# A helical minibinder against bacterial Smc

One tryptophan stands out among the leucines, phenylalanines and charged residues of a largely helical site on the bacterial chromosome partition protein Smc. Its broad indole ring offers both a surface to lie against and a hydrogen-bond donor. Smc was the target for a 70-residue minibinder.

Target sequence: MAEQARVLSVEVLEELRAALVLFKQEAAAALSSVALIIERVHVWLDQQERYWKQEIRKREQAVSEARLELQRRKLMQVLDRPPDTTEQEKALRRAQARLEEAERKLRAVKAWIVQWPRAVNEYRPSGQRLADFLEIEMPKLLAWMQGRIEALEAYLATQPPPSATPPASPPAECSSPPADLPS

Starting binder sequence: DEEEEEERKELKKRLKKKKEELEKNYSGEEARFGIKLIEAMEIFLEAPPYNSELFKSAKRVFELLVKALQ

Here is the predicted structure of the unmutated complex.
Amino acid sequence: MAEQARVLSVEVLEELRAALVLFKQEAAAALSSVALIIERVHVWLDQQERYWKQEIRKREQAVSEARLELQRRKLMQVLDRPPDTTEQEKALRRAQARLEEAERKLRAVKAWIVQWPRAVNEYRPSGQRLADFLEIEMPKLLAWMQGRIEALEAYLATQPPPSATPPASPPAECSSPPADLPS
Amino acid sequence: DEEEEEERKELKKRLKKKKEELEKNYSGEEARFGIKLIEAMEIFLEAPPYNSELFKSAKRVFELLVKALQ
């Protein structure tokens, strides 16, 4: 019935308003958390770039040392007999592979240093729209809902008492004060 | 994870459908506030990173909004 639907709407509006207050709190916390993550990732990427640059220098030195050892072994041949350089060649290939790994890591980090600010810039308008809604529109919505709740409560409190003369409403509707005048 | 991603996609679909219903069937102030709330929820569902408490809160807000506008 229309009056029972309005009573249900008051209770649902109260629950909705409470849920919106909680949502506002959680959304504000999430926005703050994203701001911290943005800064933390930026710092981490800078740290990773420095780390892998240093690793490349170390691994370049290891490749250079392995090449010198291979060359030294080649010079130690005895009278036209070819030297056995198998272990030195393996060591050089391993050092080269480790250098290539470090170079791949640095390229990936450098790509992210470029891509991360772009992703942040794509996010910021959406985050700002949510922040603006929470700061500007949400208080208006909450105030409007409170006014609607108070108006409905005032309307229900001013419903006429059931009259001795009007036709009786169905028993289920008598628990909600309908248009009948209260005694 | 992928199950929560499916729930998020389903909620996005329900938000869009309800928004279209409000735009078509209502023209009052209640409908405009409902549409504005739905638009805010769509914005937050696009915002990374995932926050399961915020998603649960948004889902509850949507269910109550639907109930309030019956």
């Amino acid at each position: 019935m229309a009056e029972q639907a309005r009573v249900l709407s008051v209770e649902v509006l109260e629950e909705l308003r409470a849920a919106l207050v909680l949502f506002k709190q959680e959304a504000a916390a999430a926005l703050s958390s994203v701001a911290l993550i943005i800064e933390r990732v930026h710092v981490w990427l800078d740290q990773q770039e420095r780390y892998w640059k240093q690793e490349i220098r170390k691994r370049e030195q290891a490749v250079s040392e392995a090449r010198l050892e291979l060359q030294r072994r080649k010079l130690m041949q005895v009278l036209d007999r070819p030297p056995d350089t198998t272990e030195q060649e393996k060591a050089l290939r391993r050092a080269q592979a480790r250098l290539e790994e470090a170079e791949r890591k640095l390229r990936a980090v450098k790509a992210w240093i470029v891509q991360w600010p772009r992703a942040v810039n794509e996010y910021r308008p959406s985050g700002q729209r949510l922040a603006d809604f929470l700061e500007i529109e949400m208080p208006k919505l909450l105030a409007w809902m409170q006014g609607r709740i108070e108006a409905l409560e005032a309307y229900l409190a001013t419903q006429p008492p059931p009259s001795a003369t009007p036709p009786a409403s169905p028993p289920a509707e008598c628990s909600s004060p309908p248009a009948d005048l209260p005694s | 994870d992928e199950e929560e991603e499916e729930e998020r996609k389903e909620l996005k679909k329900r938000l869009k459908k309800k928004k279209e219903e409000l735009e078509k069937n209502y023209s009052g102030e209640e409908a405009r506030f409902g549409i504005k709330l739905i638009e805010a929820m769509e914005i937050f569902l696009e915002a990374p990173p995932y926050n399961s408490e915020l998603f649960k809160s948004a889902k509850r807000v949507f269910e109550l909004l639907v109930k309030a506008l019956q």

All structures and outcomes here were computed, so calling a mutation helpful or harmful reflects a predicted interface and no measurement of affinity. A script chose the mutations, always in the binder, and each mutant was compared with the parent, meaning the best design up to that point. The starting design could not be placed reliably on the target.

## The binder's loops and its second and third helices

The first mutant, with lysine in place of Tyr26, was predicted to be harmless but no help. It exchanged an aromatic loop residue for a flexible, charged one. Neither version had a dependable placement, so there were no contacts to compare, and the starting design remained the parent.

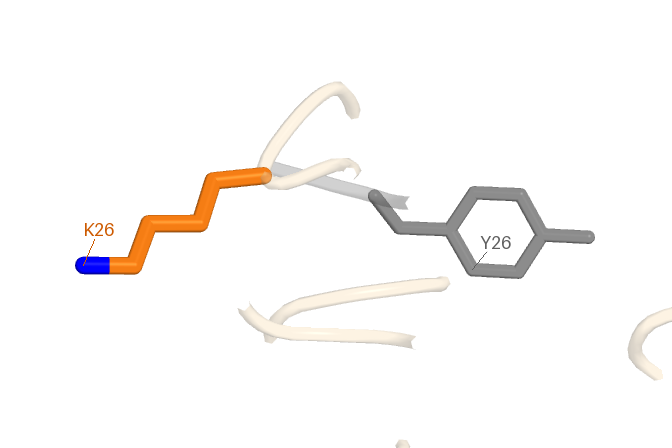
Lysine in place of binder Tyr26, with the old side chain gray and the new one orange; target residues, blue in these close-ups, are too distant to be drawn here. Dashes in these pictures mark polar contacts in a single prediction; the description keeps to bonds found in a majority of the models.

Histidine in place of Lys36, on the second helix, together with tyrosine in place of Val61, on the third, gave a predicted loss. Both mutations put rings into helical positions, but the complex remained too uncertain for contacts to explain the result.

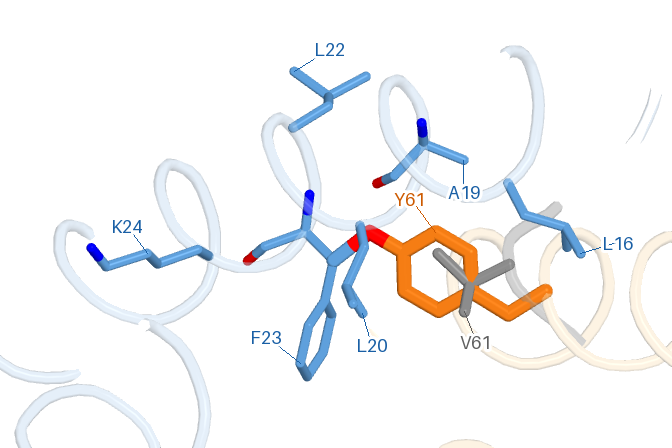
Tyrosine in place of binder Val61, with target Leu16, Ala19, Leu20 and Phe23 among the residues drawn.

The next mutant carried leucine in place of Phe33, tyrosine in place of Phe44 and methionine in place of Val61, and was expected to reduce affinity. These helical positions all stayed largely hydrophobic while changing shape. With the binder's position still unresolved, no single mutation could be blamed.

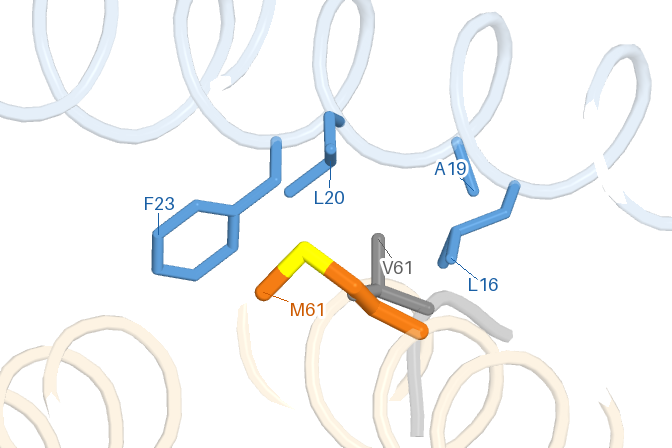
Methionine in place of binder Val61, near target Leu16, Ala19, Leu20 and Phe23.

Valine in place of Phe33, tyrosine in place of Leu54 and methionine in place of Leu64 were together predicted to be harmful. The second helix lost a ring and the third gained one, again without a trustworthy model of the contacts.

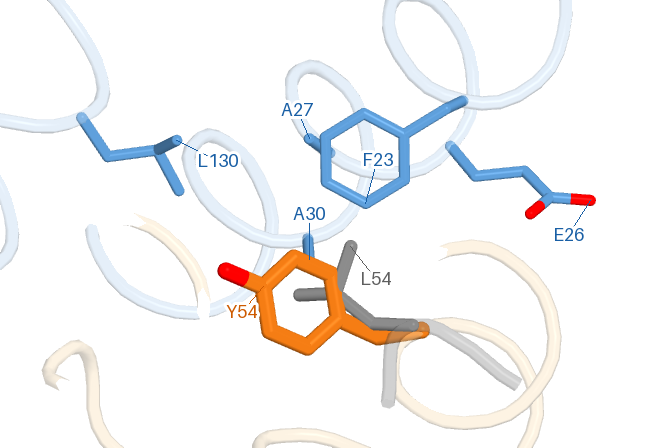
Tyrosine in place of binder Leu54, near target Phe23, Glu26, Ala27, Ala30 and Leu130.

Alanine in place of Pro48 with threonine in place of Ser57 left predicted binding about the same. Alanine allows a loop more freedom than proline, while threonine adds a methyl group beside the hydroxyl, here on the third helix. The pair did not settle the binder on the target and was not kept.

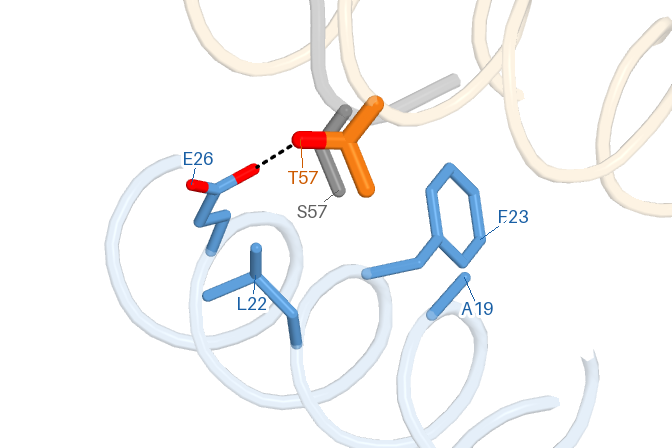
Threonine in place of binder Ser57, near target Ala19, Leu22, Phe23 and Glu26.

## Around the target's Trp144 and Glu26

Lysine in place of Tyr26, this time with tyrosine in place of Phe33, was predicted to boost binding. The binder now had a defined placement, with Tyr33 on its second helix resting against target Leu141 and Trp144. Binder Lys26 made no lasting contact and had done little alone, so the tyrosine was probably responsible, at least in this combination. Its ring suited those nonpolar neighbors, although the contacts did not reveal what its hydroxyl added. This mutant became the parent.

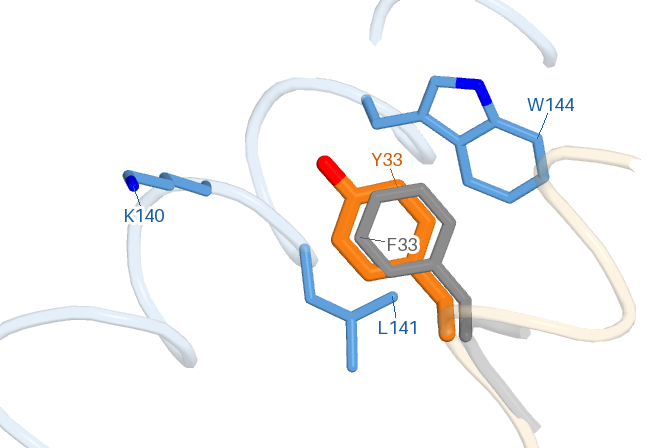
Tyrosine in place of binder Phe33, beside target Lys140, Leu141 and Trp144.

Alanine in place of Glu30, lysine in place of Leu37 and glutamate in place of Ala68 produced a large predicted loss. In the parent, binder Glu30 had leaned on target Trp144, binder Leu37 had met target Leu20 and Phe133, and binder Ala68 had grazed target Val12 and Leu16. The mutant could no longer be placed reliably. Bringing charges to nonpolar surfaces was a plausible cause, as was shortening the side chain next to the tryptophan.

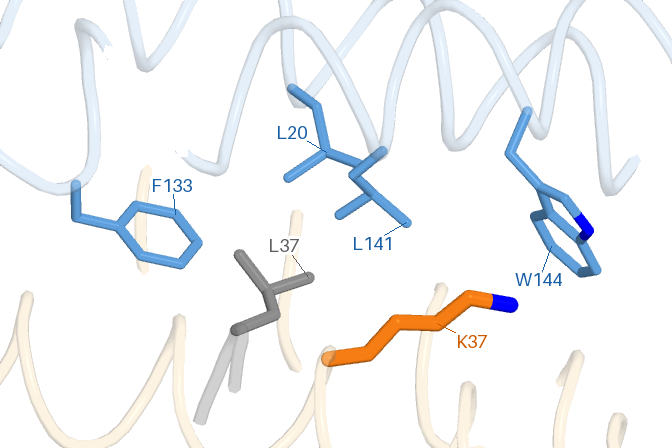
Lysine in place of binder Leu37, near target Leu20, Phe133, Leu141 and Trp144.

A mutant with leucine in place of Glu29 and tyrosine in place of Ser57 was predicted to diminish binding. Binder Glu29 had touched and hydrogen-bonded to target Trp144, and binder Ser57 had hydrogen-bonded to target Glu26. Leucine cannot form such a side-chain bond, and tyrosine holds its hydroxyl much farther out than serine. Either might explain why the placement became uncertain.

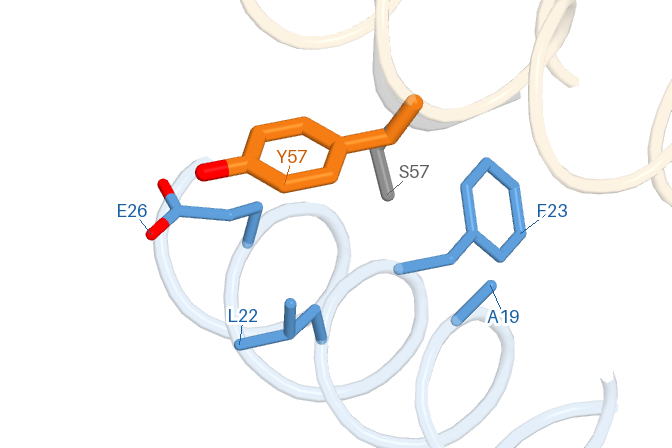
Tyrosine in place of binder Ser57, near target Ala19, Leu22, Phe23 and Glu26.

Lysine in place of Glu29 and arginine in place of Glu30 were jointly predicted to be harmful. Both binder glutamates had contacted target Trp144, and the mutant had no well-defined position. Reversing their charges removed a hydrogen-bond acceptor for the indole and may have introduced repulsion from nearby target Arg148.

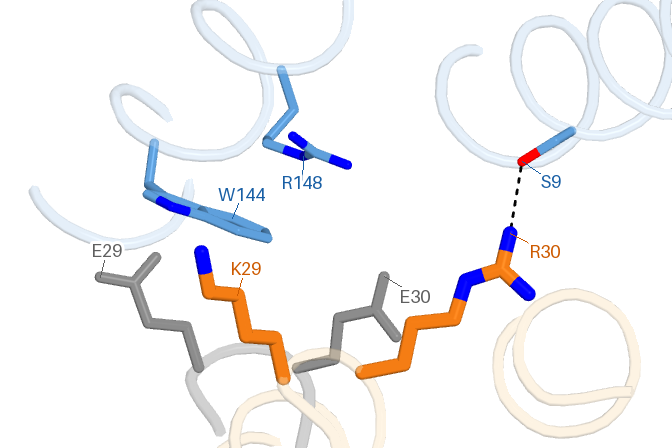
Lysine in place of binder Glu29 and arginine in place of binder Glu30, with target Ser9, Trp144 and Arg148.

Threonine in place of Ser57, on its own, was expected to enhance affinity. It kept the hydrogen bond to target Glu26 and added contact with target Leu22 and Phe23, while binder Lys36 lost touch with target Glu137. A hydroxyl beside a methyl group seemed well matched to a spot where an acid bordered nonpolar residues. The same mutation had shown no benefit earlier, but then it came with a proline replacement in a binder lacking a defined placement. This time it was carried forward.

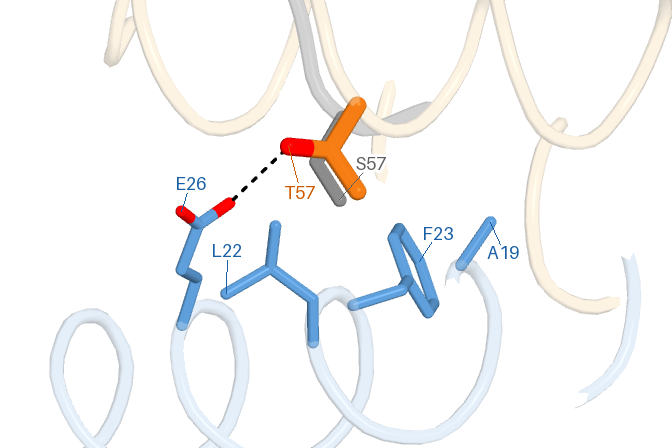
Threonine in place of binder Ser57, beside target Ala19, Leu22, Phe23 and Glu26.

Threonine in place of Pro49 combined with asparagine in place of Leu54 brought a predicted gain. In the binder's loop, a glancing contact with target Val34 gave way to contact with target Ser33. Binder Leu54 had lain against target Phe23, Glu26 and Ala27, whereas the asparagine hydrogen-bonded to that glutamate, a natural partner for an amide.

The changes spread further. Binder Arg32 formed a salt bridge with target Glu137, binder Tyr33 reached target Lys140, and binder Lys36 met target Phe133. Binder Glu29 lost its hydrogen bond to target Trp144, and binder Ala58 left target Phe23. The binder appeared to have shifted, and neither mutation could be credited alone. Both entered the parent.

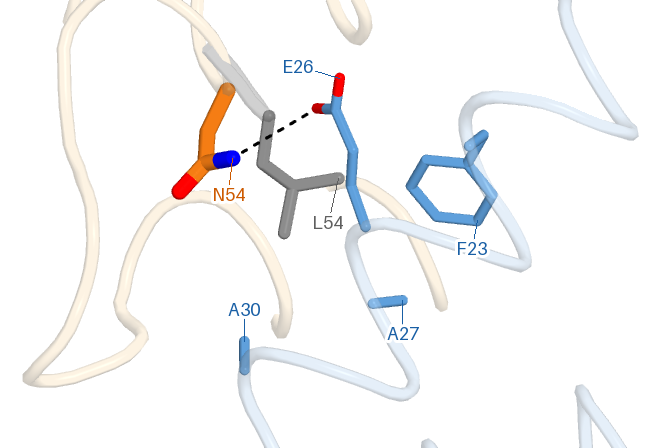
Asparagine in place of binder Leu54, near target Phe23, Glu26, Ala27 and Ala30.

## Along the target's helix from Glu15 to Val34, and the face beside it

Aspartate in place of Pro48, tryptophan in place of Arg60 and phenylalanine in place of Leu65 were predicted to diminish binding sharply. Binder Pro48 had nestled against target Val34 and Tyr123, but the charged aspartate found no steady partner. The tryptophan traded a salt bridge with target Glu15 for a hydrogen bond and lay against that residue and target Ala19. The phenylalanine, like the leucine, only brushed target Leu16.

Binder Glu29, Thr49 and Asn54 also lost their respective links to target Trp144, Ser33 and Glu26. Release of the loop was a plausible contributor, though it was not tested separately.

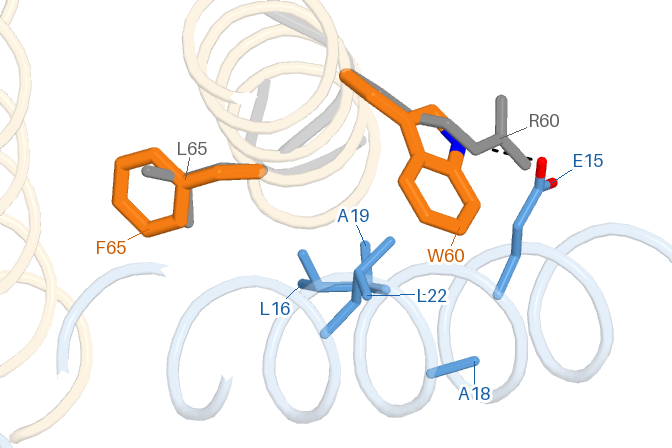
Tryptophan in place of binder Arg60 and phenylalanine in place of binder Leu65, with target Glu15, Leu16, Ala18, Ala19 and Leu22.

Phenylalanine in place of Tyr33, valine in place of Thr57 and isoleucine in place of Val61 were expected to reduce affinity greatly. The phenylalanine kept the tyrosine's contacts, and the isoleucine added target Phe23 to the existing target Ala19 and Leu20. Valine still met target Leu22 and Phe23 but, lacking a hydroxyl, lost the hydrogen bond to target Glu26. Binder Asn54 lost its bond to that glutamate too. Leaving the acid without these partners may have been costly, although the other mutations could have contributed.

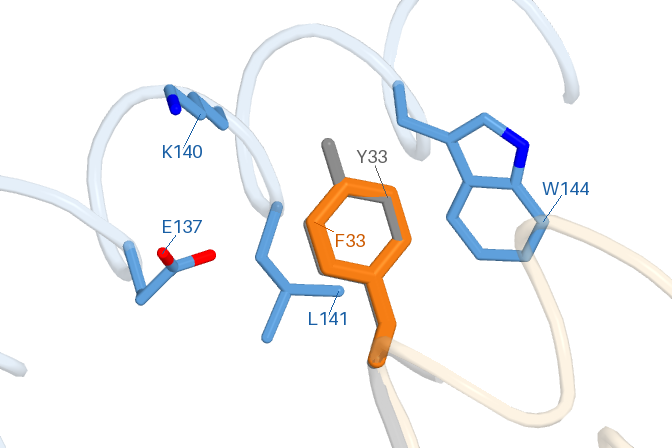
Phenylalanine in place of binder Tyr33, beside target Glu137, Lys140, Leu141 and Trp144.

With valine in place of Tyr33 and arginine in place of Thr57, the predicted loss was large. The parent's ring had covered target Lys140, Leu141 and Trp144, and its threonine had fitted against target Leu22, Phe23 and Glu26. The mutant had no reliable placement. Valine was perhaps too short for the first patch, and arginine too long for the second despite its complementary charge.

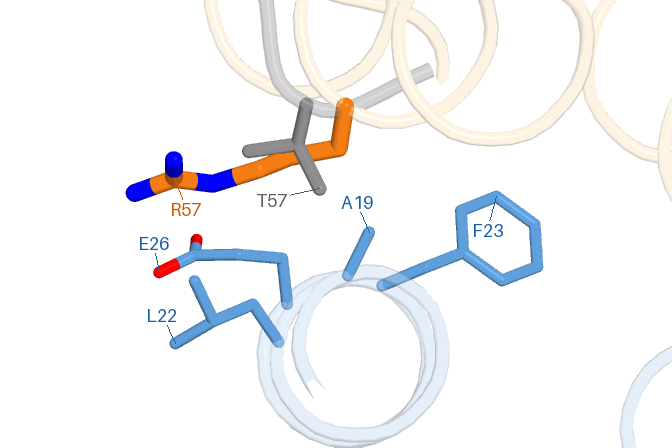
Arginine in place of binder Thr57, near target Ala19, Leu22, Phe23 and Glu26.

Tyrosine in place of Leu37, threonine in place of Ile43 and histidine in place of Val61 were predicted to be very harmful. The original side chains had met target Leu20 and Phe133; target Ser126, Arg129 and Leu130; and target Ala19 and Leu20, respectively. Each replacement was more polar, and the rings were bulkier too. A poorer fit to these mostly nonpolar surfaces could explain why the model no longer settled on a position.

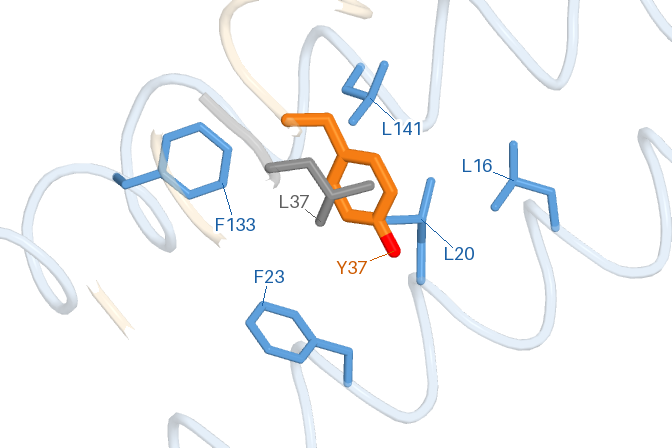
Tyrosine in place of binder Leu37, near target Leu16, Leu20, Phe23, Phe133 and Leu141.

Glutamate in place of Arg60 was predicted to be harmless, with no real gain. The salt bridge to target Glu15 disappeared, the new side chain touched target Ala19, and binder Thr49 picked up target Val34. Tolerance of a charge reversal suggested that this salt bridge contributed little. The parent kept its arginine.

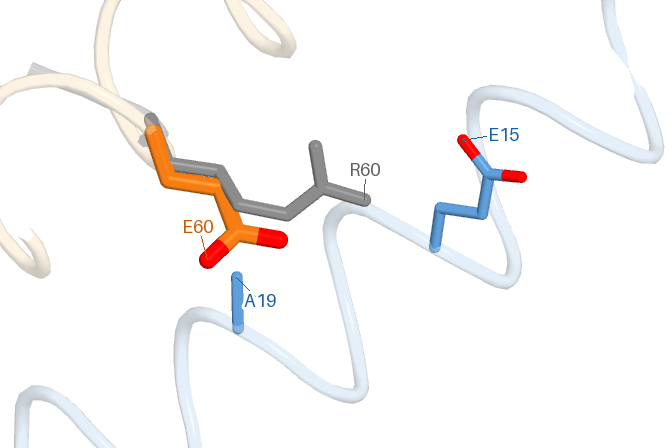
Glutamate in place of binder Arg60, beside target Glu15 and Ala19.

Leucine in place of Met41, asparagine in place of Phe44 and lysine in place of Glu53 were together predicted to be helpful. The leucine preserved contact with target Phe23. The asparagine also touched that ring but gave up the phenylalanine's contacts with target Glu26 and Ala27. Binder Glu53 had only skimmed target Glu26, whereas the lysine lay against it, perhaps relieving repulsion between acids, though no salt bridge appeared.

Binder Glu29, Ala40 and Thr49 lost their respective contacts with target Trp144, Phe23 and Ser33. Contacts alone did not explain the gain or assign it to one mutation, and all three were kept.

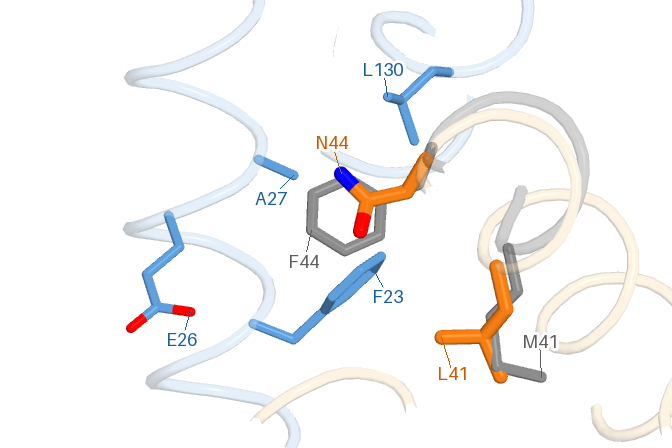
Leucine in place of binder Met41 and asparagine in place of binder Phe44, with target Phe23, Glu26, Ala27 and Leu130.

## The whole interface

That last mutant was the best design overall, with a confidently modelled interface and a large predicted gain over the start. It carried Lys26, Tyr33, Leu41, Asn44, Thr49, Lys53, Asn54 and Thr57.

Final binder sequence: DEEEEEERKELKKRLKKKKEELEKNKSGEEARYGIKLIEALEINLEAPTYNSKNFKTAKRVFELLVKALQ

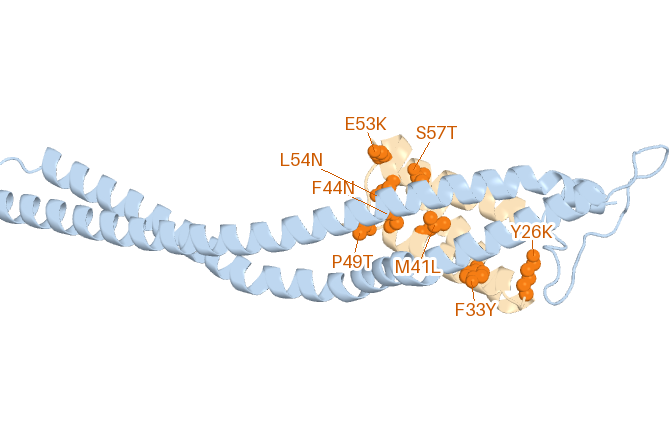
The final complex, with the target pale blue, the binder pale orange and the side chains that differ from the start as orange spheres.

The predictions favored a nonpolar center with well-placed polar groups around it. On the binder's second helix, that meant tyrosine at position 33 against target Lys140, Leu141 and Trp144, and aliphatic side chains at 37, 41 and 43 facing target Leu20, Phe23, Leu130 and Phe133. At the edge, binder Glu30 and Arg32 formed salt bridges with target Arg148 and Glu137. Binder Pro48 held the loop against target Val34 and Tyr123.

On the third helix, the clearest preference was threonine at position 57, which hydrogen-bonded to target Glu26 while touching target Leu22 and Phe23. The best design also had lysine at 53 beside that glutamate and a compact valine at 61 against target Ala19 and Leu20. Position 60 tolerated either charge.

The predictions argued against charged or bulky polar residues at binder positions 37 and 61, positive charges at 29 and 30, aspartate at 48, shrinking the ring at 33, and enlarging position 57 greatly or removing its hydroxyl. These warnings came from combined mutations, so each is less certain than the overall pattern.